The surface this nanobody covers on its target, a YjgF-like protein, is mostly helical and mixes nonpolar side chains with charged and polar ones. All structures here are computed, so read every effect on binding as a prediction and not a measurement.

Target sequence: MSEIKKVSTANACPPAGPYSQAIIAGPSIFVSGQIPADTKGNLIEGSIADKTKMCCENIKGILTEAGVGLDRVVKVNVFLDDMAHFAEMNGVFEQYFSHKPARSCVAVKQLPKGVPVEIECIAYNGTSAKL

Starting binder: QVQLVESGGGLVQAGGSLRLSCAASGSISSFSSVGWYRQAPGKQRELVAVIFSSGSTFYADSVEGRSTISSDNAKNTVYLQLSSLKPEDTAVYYCNAKSLLDPLLQEMEEYWGQGTQVTVSS

Predicted structure:
Amino acid sequence: MSEIKKVSTANACPPAGPYSQAIIAGPSIFVSGQIPADTKGNLIEGSIADKTKMCCENIKGILTEAGVGLDRVVKVNVFLDDMAHFAEMNGVFEQYFSHKPARSCVAVKQLPKGVPVEIECIAYNGTSAKL
Amino acid sequence: QVQLVESGGGLVQAGGSLRLSCAASGSISSFSSVGWYRQAPGKQRELVAVIFSSGSTFYADSVEGRSTISSDNAKNTVYLQLSSLKPEDTAVYYCNAKSLLDPLLQEMEEYWGQGTQVTVSS
Repeated sequence: MSEIKKVSTANACPPAGPYSQAIIAGPSIFVSGQIPADTKGNLIEGSIADKTKMCCENIKGILTEAGVGLDRVVKVNVFLDDMAHFAEMNGVFEQYFSHKPARSCVAVKQLPKGVPVEIECIAYNGTSAKL
Repeated sequence: QVQLVESGGGLVQAGGSLRLSCAASGSISSFSSVGWYRQAPGKQRELVAVIFSSGSTFYADSVEGRSTISSDNAKNTVYLQLSSLKPEDTAVYYCNAKSLLDPLLQEMEEYWGQGTQVTVSS
């Protein structure tokens, strides 16, 4: 009946507040910002590369539950605590998003729980025109 | 002008090991990352391993647990140790280096070596 559906999976970081892991709205899938936390909600320790990987794995788990792969991601927002982390984040990012979606990357004043990286995205599960 | 020269490739039996070397003409400490990619015939080039200027490393799933990337800044050389080699590891292996030119503009510069062939026989 409604074209709006909530996505929930145990294969990604559980929500820590009044939000869903993702929302399906018609052909579009809006994934909440993912921080470097495991499927139990615990922040991981490690490098910027490790933390970026965890954010991407959470997105992958959520999108898999929604029925699509990462190749359907069309827009990504990357939030860093410091642009000095850009190159290391970017090196991991390109392995998960090799199809080169639209992207914004910015440094912000603060991120949840003091994490150095958070990533959100929009995926498209509609029919693609071939040009 | 940055030049990257790979060495250490060759023919090896399955289950064997190789160490690949990537020698840079300049200081490797000036790069944001140095890594190894590979391309098998008819396949797309794929990451094998990368070491970042922070010292952090990232490995492709296909080689995790069977590879180690390391750097020797005094020799301006990055090494890739591959072990438990499989026929599917057969490829041309390329060294890649990236520099962050301007973090505010998100500008990166990229350099490639000529490649070294690794052939794993069964």

Numbering runs sequentially along each chain, with no antibody scheme. At the start, the binder's CDR2 sets F52 against target A49, E88 and G91, and F58 against target K53, V92 and Q95, while its S54 and S56 hydrogen-bond to target E88. In CDR3, K98 forms a salt bridge with target E94, and binder L100, P103, Q106 and M108 share the target patch of M83, F86 and A87.

Each mutant alters the binder and is compared with the working design, the best one so far.

## Mutant 1: Position 56

What does S56->D do in CDR2?

Result: It is expected to hurt. Serine hydrogen-bonds to target E88, whereas aspartate lies against target S47 and E88, where the two negative charges probably repel. Binder D61 gains a salt bridge to target K53, but contacts with target A49 and A87 are lost.

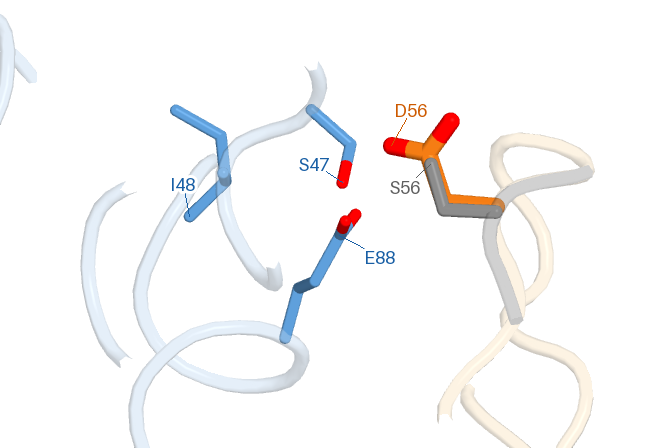
S56->D is shown near target S47, I48 and E88, with the old side chain gray, the new one orange and target residues blue. Each close-up shows one of several predicted models, with close polar atoms joined by dashes; the text counts only contacts that most of the models share.

## Mutant 2: Position 98

How does K98->R fare in CDR3?

Result: This mutation is expected to help, and it enters the working design. The salt bridge to target E94 persists, and binder framework residue E64 gains one to target K53. Arginine's broad guanidinium group may meet the E94 carboxylate with better geometry than lysine's amine.

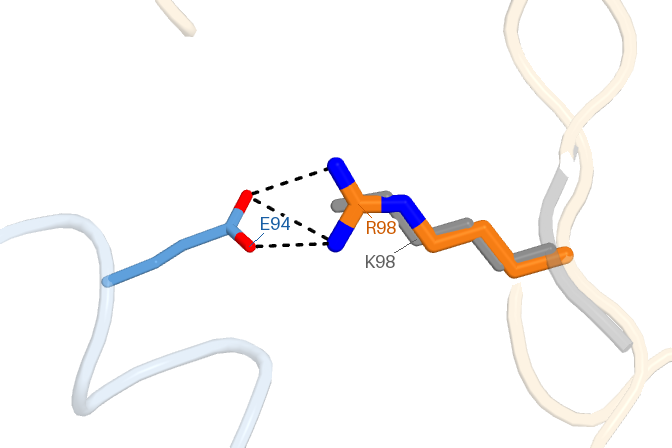
K98->R is shown beside target E94.

## Mutant 3: Position 58

What follows from the larger CDR2 ring of F58->W?

Result: It is expected to hurt greatly. Phenylalanine touches target K53, V92 and Q95, but tryptophan keeps only the last two. Binder F52 also loses target A49, and binder E64 its salt bridge, suggesting that the extra bulk disturbs neighboring contacts.

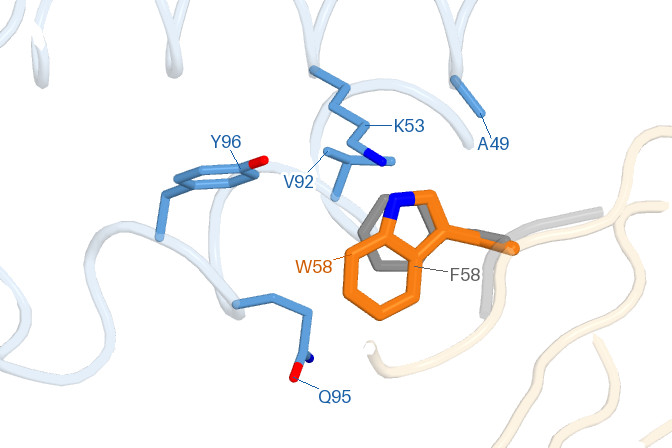
F58->W appears among target A49, K53, V92, Q95 and Y96.

## Mutant 4: Position 106

What happens with Q106->V in CDR3?

Result: Valine is expected to hurt badly. Glutamine rests on target M83 and F86 and hydrogen-bonds to the backbone of target C105. Valine, shorter and without an amide, retains only F86, which binder M108 no longer touches. Lost reach may explain the cost.

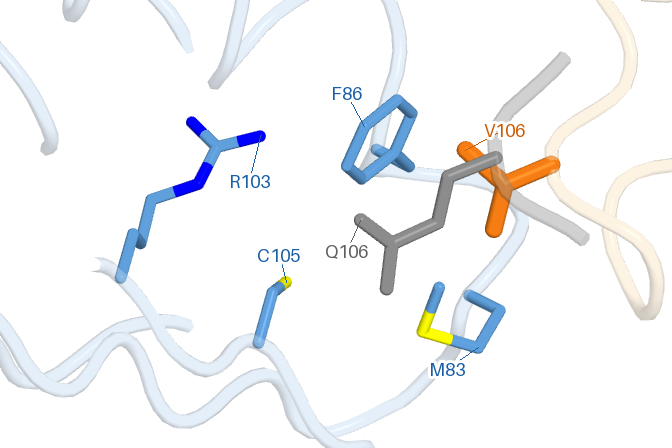
Q106->V is drawn with target M83, F86, R103 and C105.

## Mutant 5: Positions 98 and 108

How does the CDR3 pair R98->N/M108->H behave?

Result: The pair is expected to hurt severely. Binder R98 pairs with target E94 and binder M108 covers target F86 and A87, but the mutant cannot be placed reliably on the target. Losing the positive charge is a plausible cause, though the two effects cannot be separated.

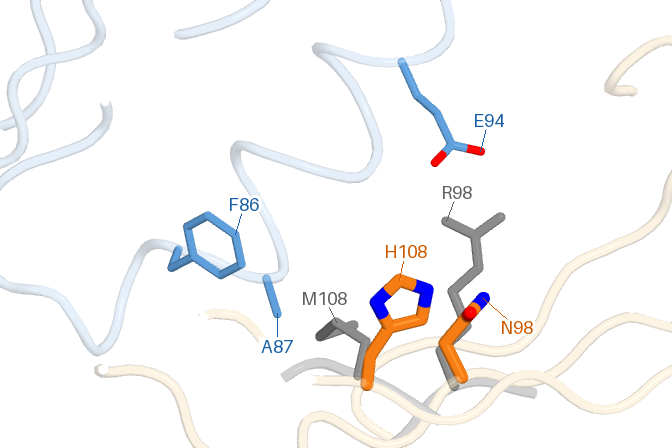
R98->N/M108->H is shown with target F86, A87 and E94.

## Mutant 6: Position 100

What does a new CDR3 charge, L100->K, bring?

Result: Lysine is expected to hurt. Leucine sits against target F86 and A87, while lysine finds no lasting partner, and binder M108 loses both residues too. This nonpolar patch probably offers little compensation for stripping water from a charged group.

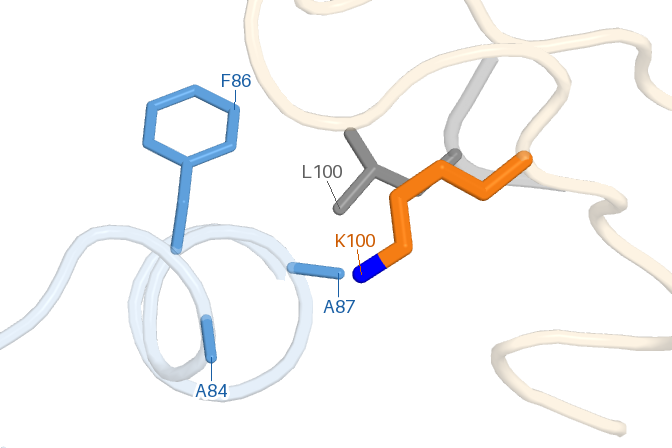
L100->K appears near target A84, F86 and A87.

## Mutant 7: Positions 98 and 100

What comes of R98->K/L100->F?

Result: Together they are expected to hurt greatly. No dependable binding arrangement emerges, so the former contacts with target E94, F86 and A87 cannot be followed. Lysine at 98 is already the less favored choice, yet it makes the salt bridge in the starting binder, so phenylalanine or the combination may add to the cost.

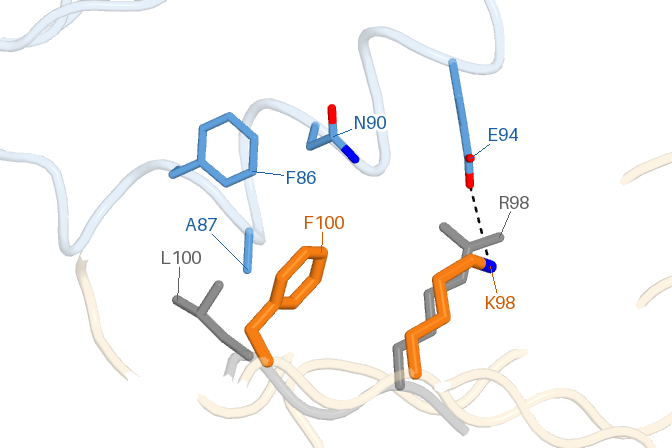
R98->K/L100->F is drawn with target F86, A87, N90 and E94.

## Mutant 8: Positions 58 and 108

How does F58->W/M108->K affect the interface?

Result: It is expected to hurt badly. The binder sits differently, with its W58 on target N11, K60 and T64 instead of K53, V92 and Q95. Binder K108 has no stable contact, whereas methionine touches target F86 and A87. Tryptophan is costly alone, leaving lysine's share unclear.

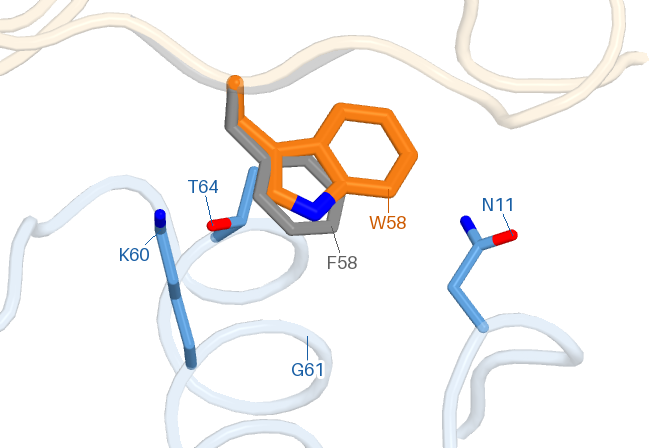
F58->W is shown near target N11, K60, G61 and T64, with the old binder laid onto the new pose.

## Mutant 9: Positions 58 and 100

What about F58->N/L100->M, spanning CDR2 and CDR3?

Result: This combination is expected to hurt severely, and its placement on the target is uncertain. Asparagine removes the ring lying on target K53, V92 and Q95, while methionine puts a more flexible chain in place of the leucine on target F86 and A87. Either could loosen the packing.

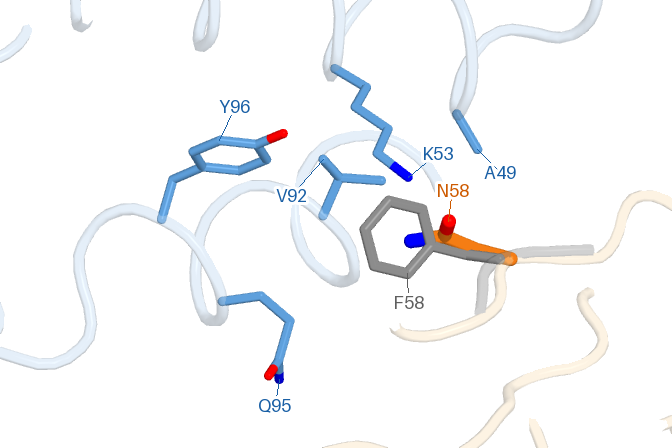
F58->N appears with target A49, K53, V92, Q95 and Y96.

## Mutant 10: Positions 99 and 100

What do the adjacent CDR3 mutations S99->R/L100->Y do?

Result: They are expected to help, and both join the working design. Tyrosine keeps leucine's contacts with target F86 and A87 and adds a hydrogen bond to target N90. Binder position 99 has no consistent target contact before or after. The gain comes despite binder P103 easing off target M83, binder Q106 losing its hydrogen bond and binder M108 leaving target F86. The N90 bond is a plausible reason, but neither mutation is tested alone.

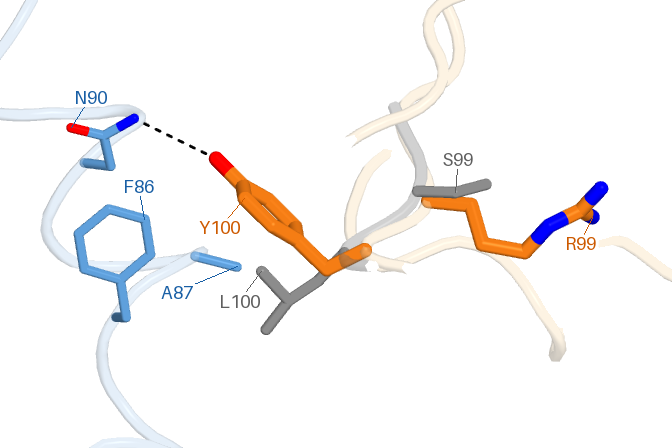
S99->R/L100->Y is shown with target F86, A87 and N90.

## Mutant 11: Positions 58 and 100

What if F58->Y/Y100->F adds a hydroxyl to one ring and removes it from another?

Result: The exchange is expected to hurt greatly, and it yields no trustworthy model of the complex. Binder F100 lacks the hydroxyl for a bond to target N90, while binder Y58 may crowd the site that phenylalanine now occupies on target K53, V92, Q95 and Y96. Either or both could be responsible.

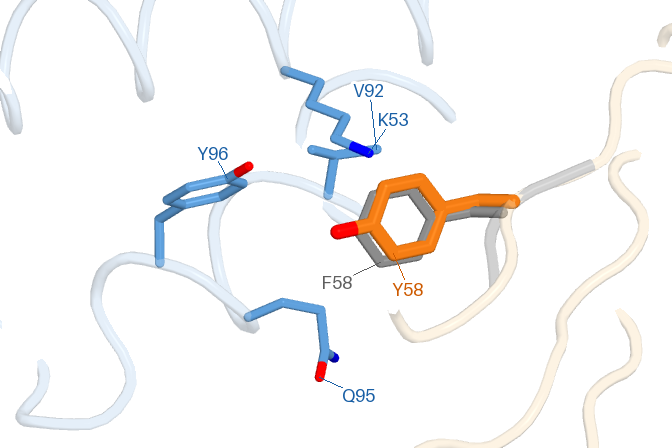
F58->Y is drawn among target K53, V92, Q95 and Y96.

## Mutant 12: Position 54

How does S54->L fare in CDR2?

Result: Leucine is expected to hurt. Serine hydrogen-bonds to target E88, and leucine makes no lasting contact in return. The likely cost is a carboxylate deprived of a polar partner.

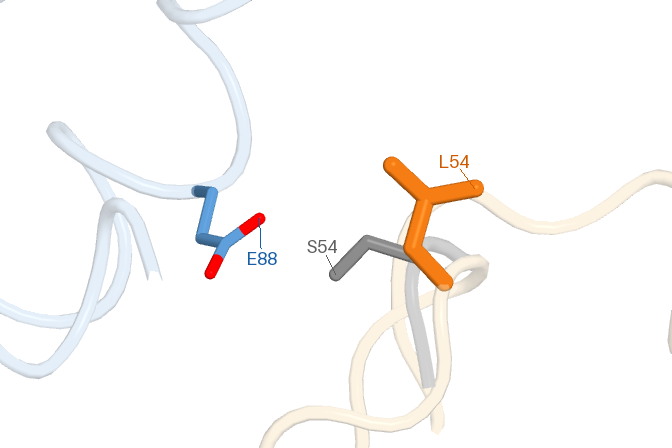
S54->L is shown beside target E88.

## Mutant 13: Position 54

What does S54->R do at the same spot?

Result: It is expected to make little difference, so serine stays. Arginine replaces the hydrogen bond to target E88 with a salt bridge and also hydrogen-bonds to target H85. The added contacts bring no clear benefit, perhaps because immobilizing a long, well-hydrated side chain offsets them.

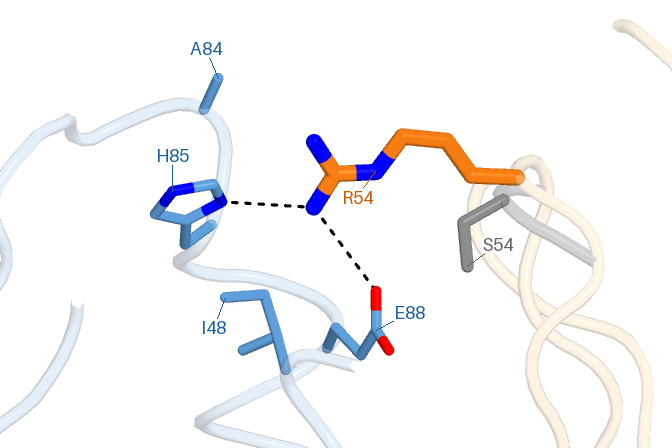
S54->R appears near target I48, A84, H85 and E88.

## Mutant 14: Position 56

What happens when S56->G removes a CDR2 side chain?

Result: Glycine is expected to help and is carried forward. It gives up the hydrogen bond to target E88 and only grazes that residue and target S47, while binder F52 gains contact with target V92. Its small size or backbone freedom may let the loop settle more snugly.

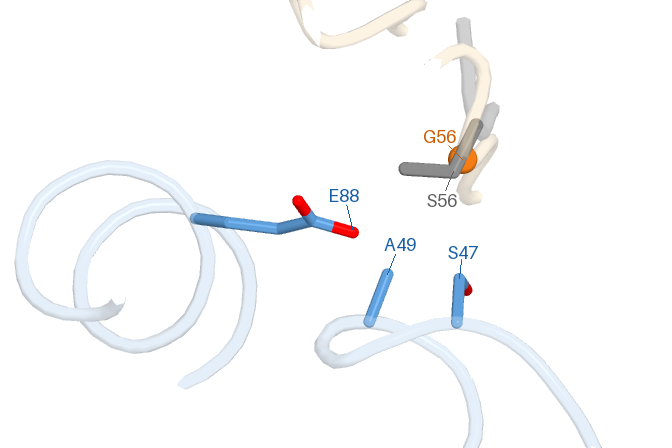
S56->G is drawn with target S47, A49 and E88.

## Mutant 15: Position 98

How does an aromatic ring, R98->Y, perform?

Result: It is expected to hurt badly. Arginine's salt bridge to target E94 gives way to a glancing contact from neutral tyrosine. As a single mutation, this is good evidence that the charge pairing matters.

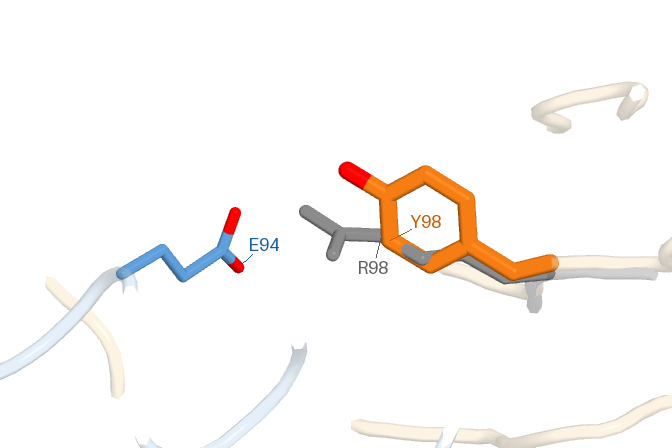
R98->Y is shown next to target E94.

## Mutant 16: Positions 58 and 98

What is the effect of F58->G/R98->E?

Result: These mutations are expected to hurt severely, leaving no reliable bound position. Glycine deletes the ring on target K53, V92, Q95 and Y96, and glutamate would face target E94 with a like charge. Both probably contribute, in unknown proportions.

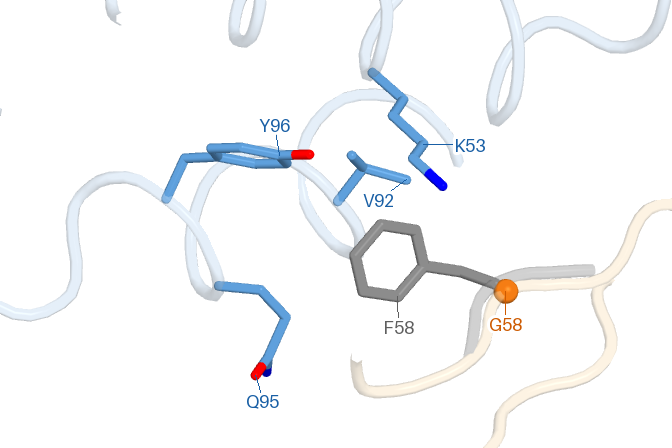
F58->G appears with target K53, V92, Q95 and Y96, the mutant laid onto the earlier design's pose.

## Mutant 17: Position 103

What does P103->V change in CDR3?

Result: It is expected to be roughly neutral, and proline stays. Proline by now only brushes target M83, while valine rests on target F86. This position seems to tolerate either small nonpolar residue.

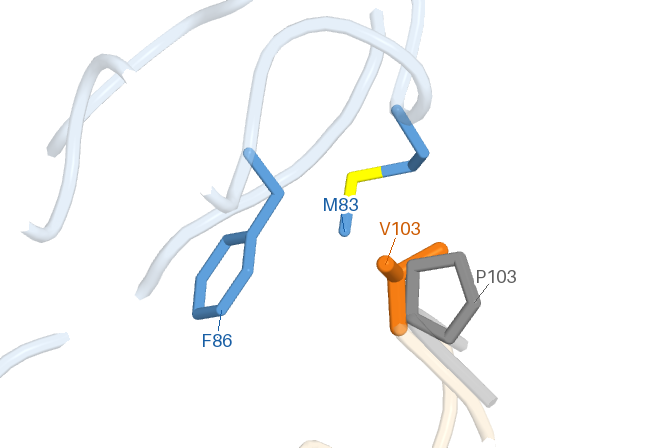
P103->V is shown with target M83 and F86.

## What this target wants

The best design carries S56->G/K98->R/S99->R/L100->Y, which together are expected to help greatly relative to the start. Its interface is modeled with confidence.

Final binder: QVQLVESGGGLVQAGGSLRLSCAASGSISSFSSVGWYRQAPGKQRELVAVIFSSGGTFYADSVEGRSTISSDNAKNTVYLQLSSLKPEDTAVYYCNARRYLDPLLQEMEEYWGQGTQVTVSS

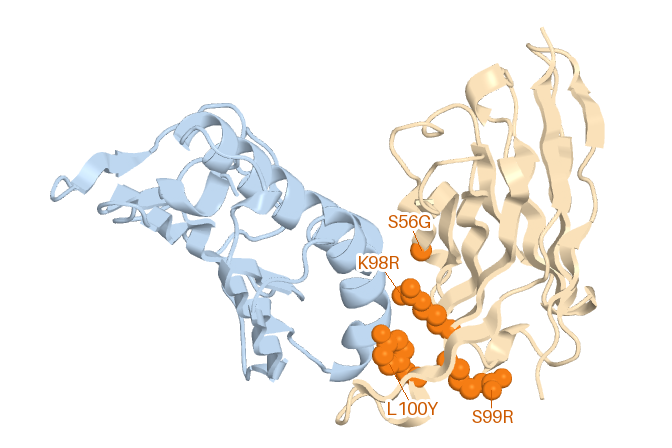
The whole final complex is shown with the target pale blue, the binder pale orange and side chains that differ from the start as orange spheres.

The predictions favor three main anchors on the binder. Position 58 suits phenylalanine against target K53, V92, Q95 and Y96. Position 98 needs a positive charge opposite target E94, preferably arginine. Position 100 suits tyrosine, which covers target F86 and A87 and hydrogen-bonds to target N90, although its benefit is seen only alongside binder R99.

Around these, the predictions favor a hydrogen-bond donor at binder position 54 for target E88, glycine at 56, and glutamine over valine at 106, beside target F86. Binder F52 lies on target A49, E88, G91 and V92, and binder L104 on target M83. From the binder's framework, L47 meets target Q95 and E64 pairs with target K53. These last four binder positions are untested by mutation.

The changes to avoid, on these predictions, are a negative charge at 56 near target E88, leucine at 54, a bulkier ring at 58, lysine facing the target's F86 and A87 patch, and any loss of the positive charge at 98.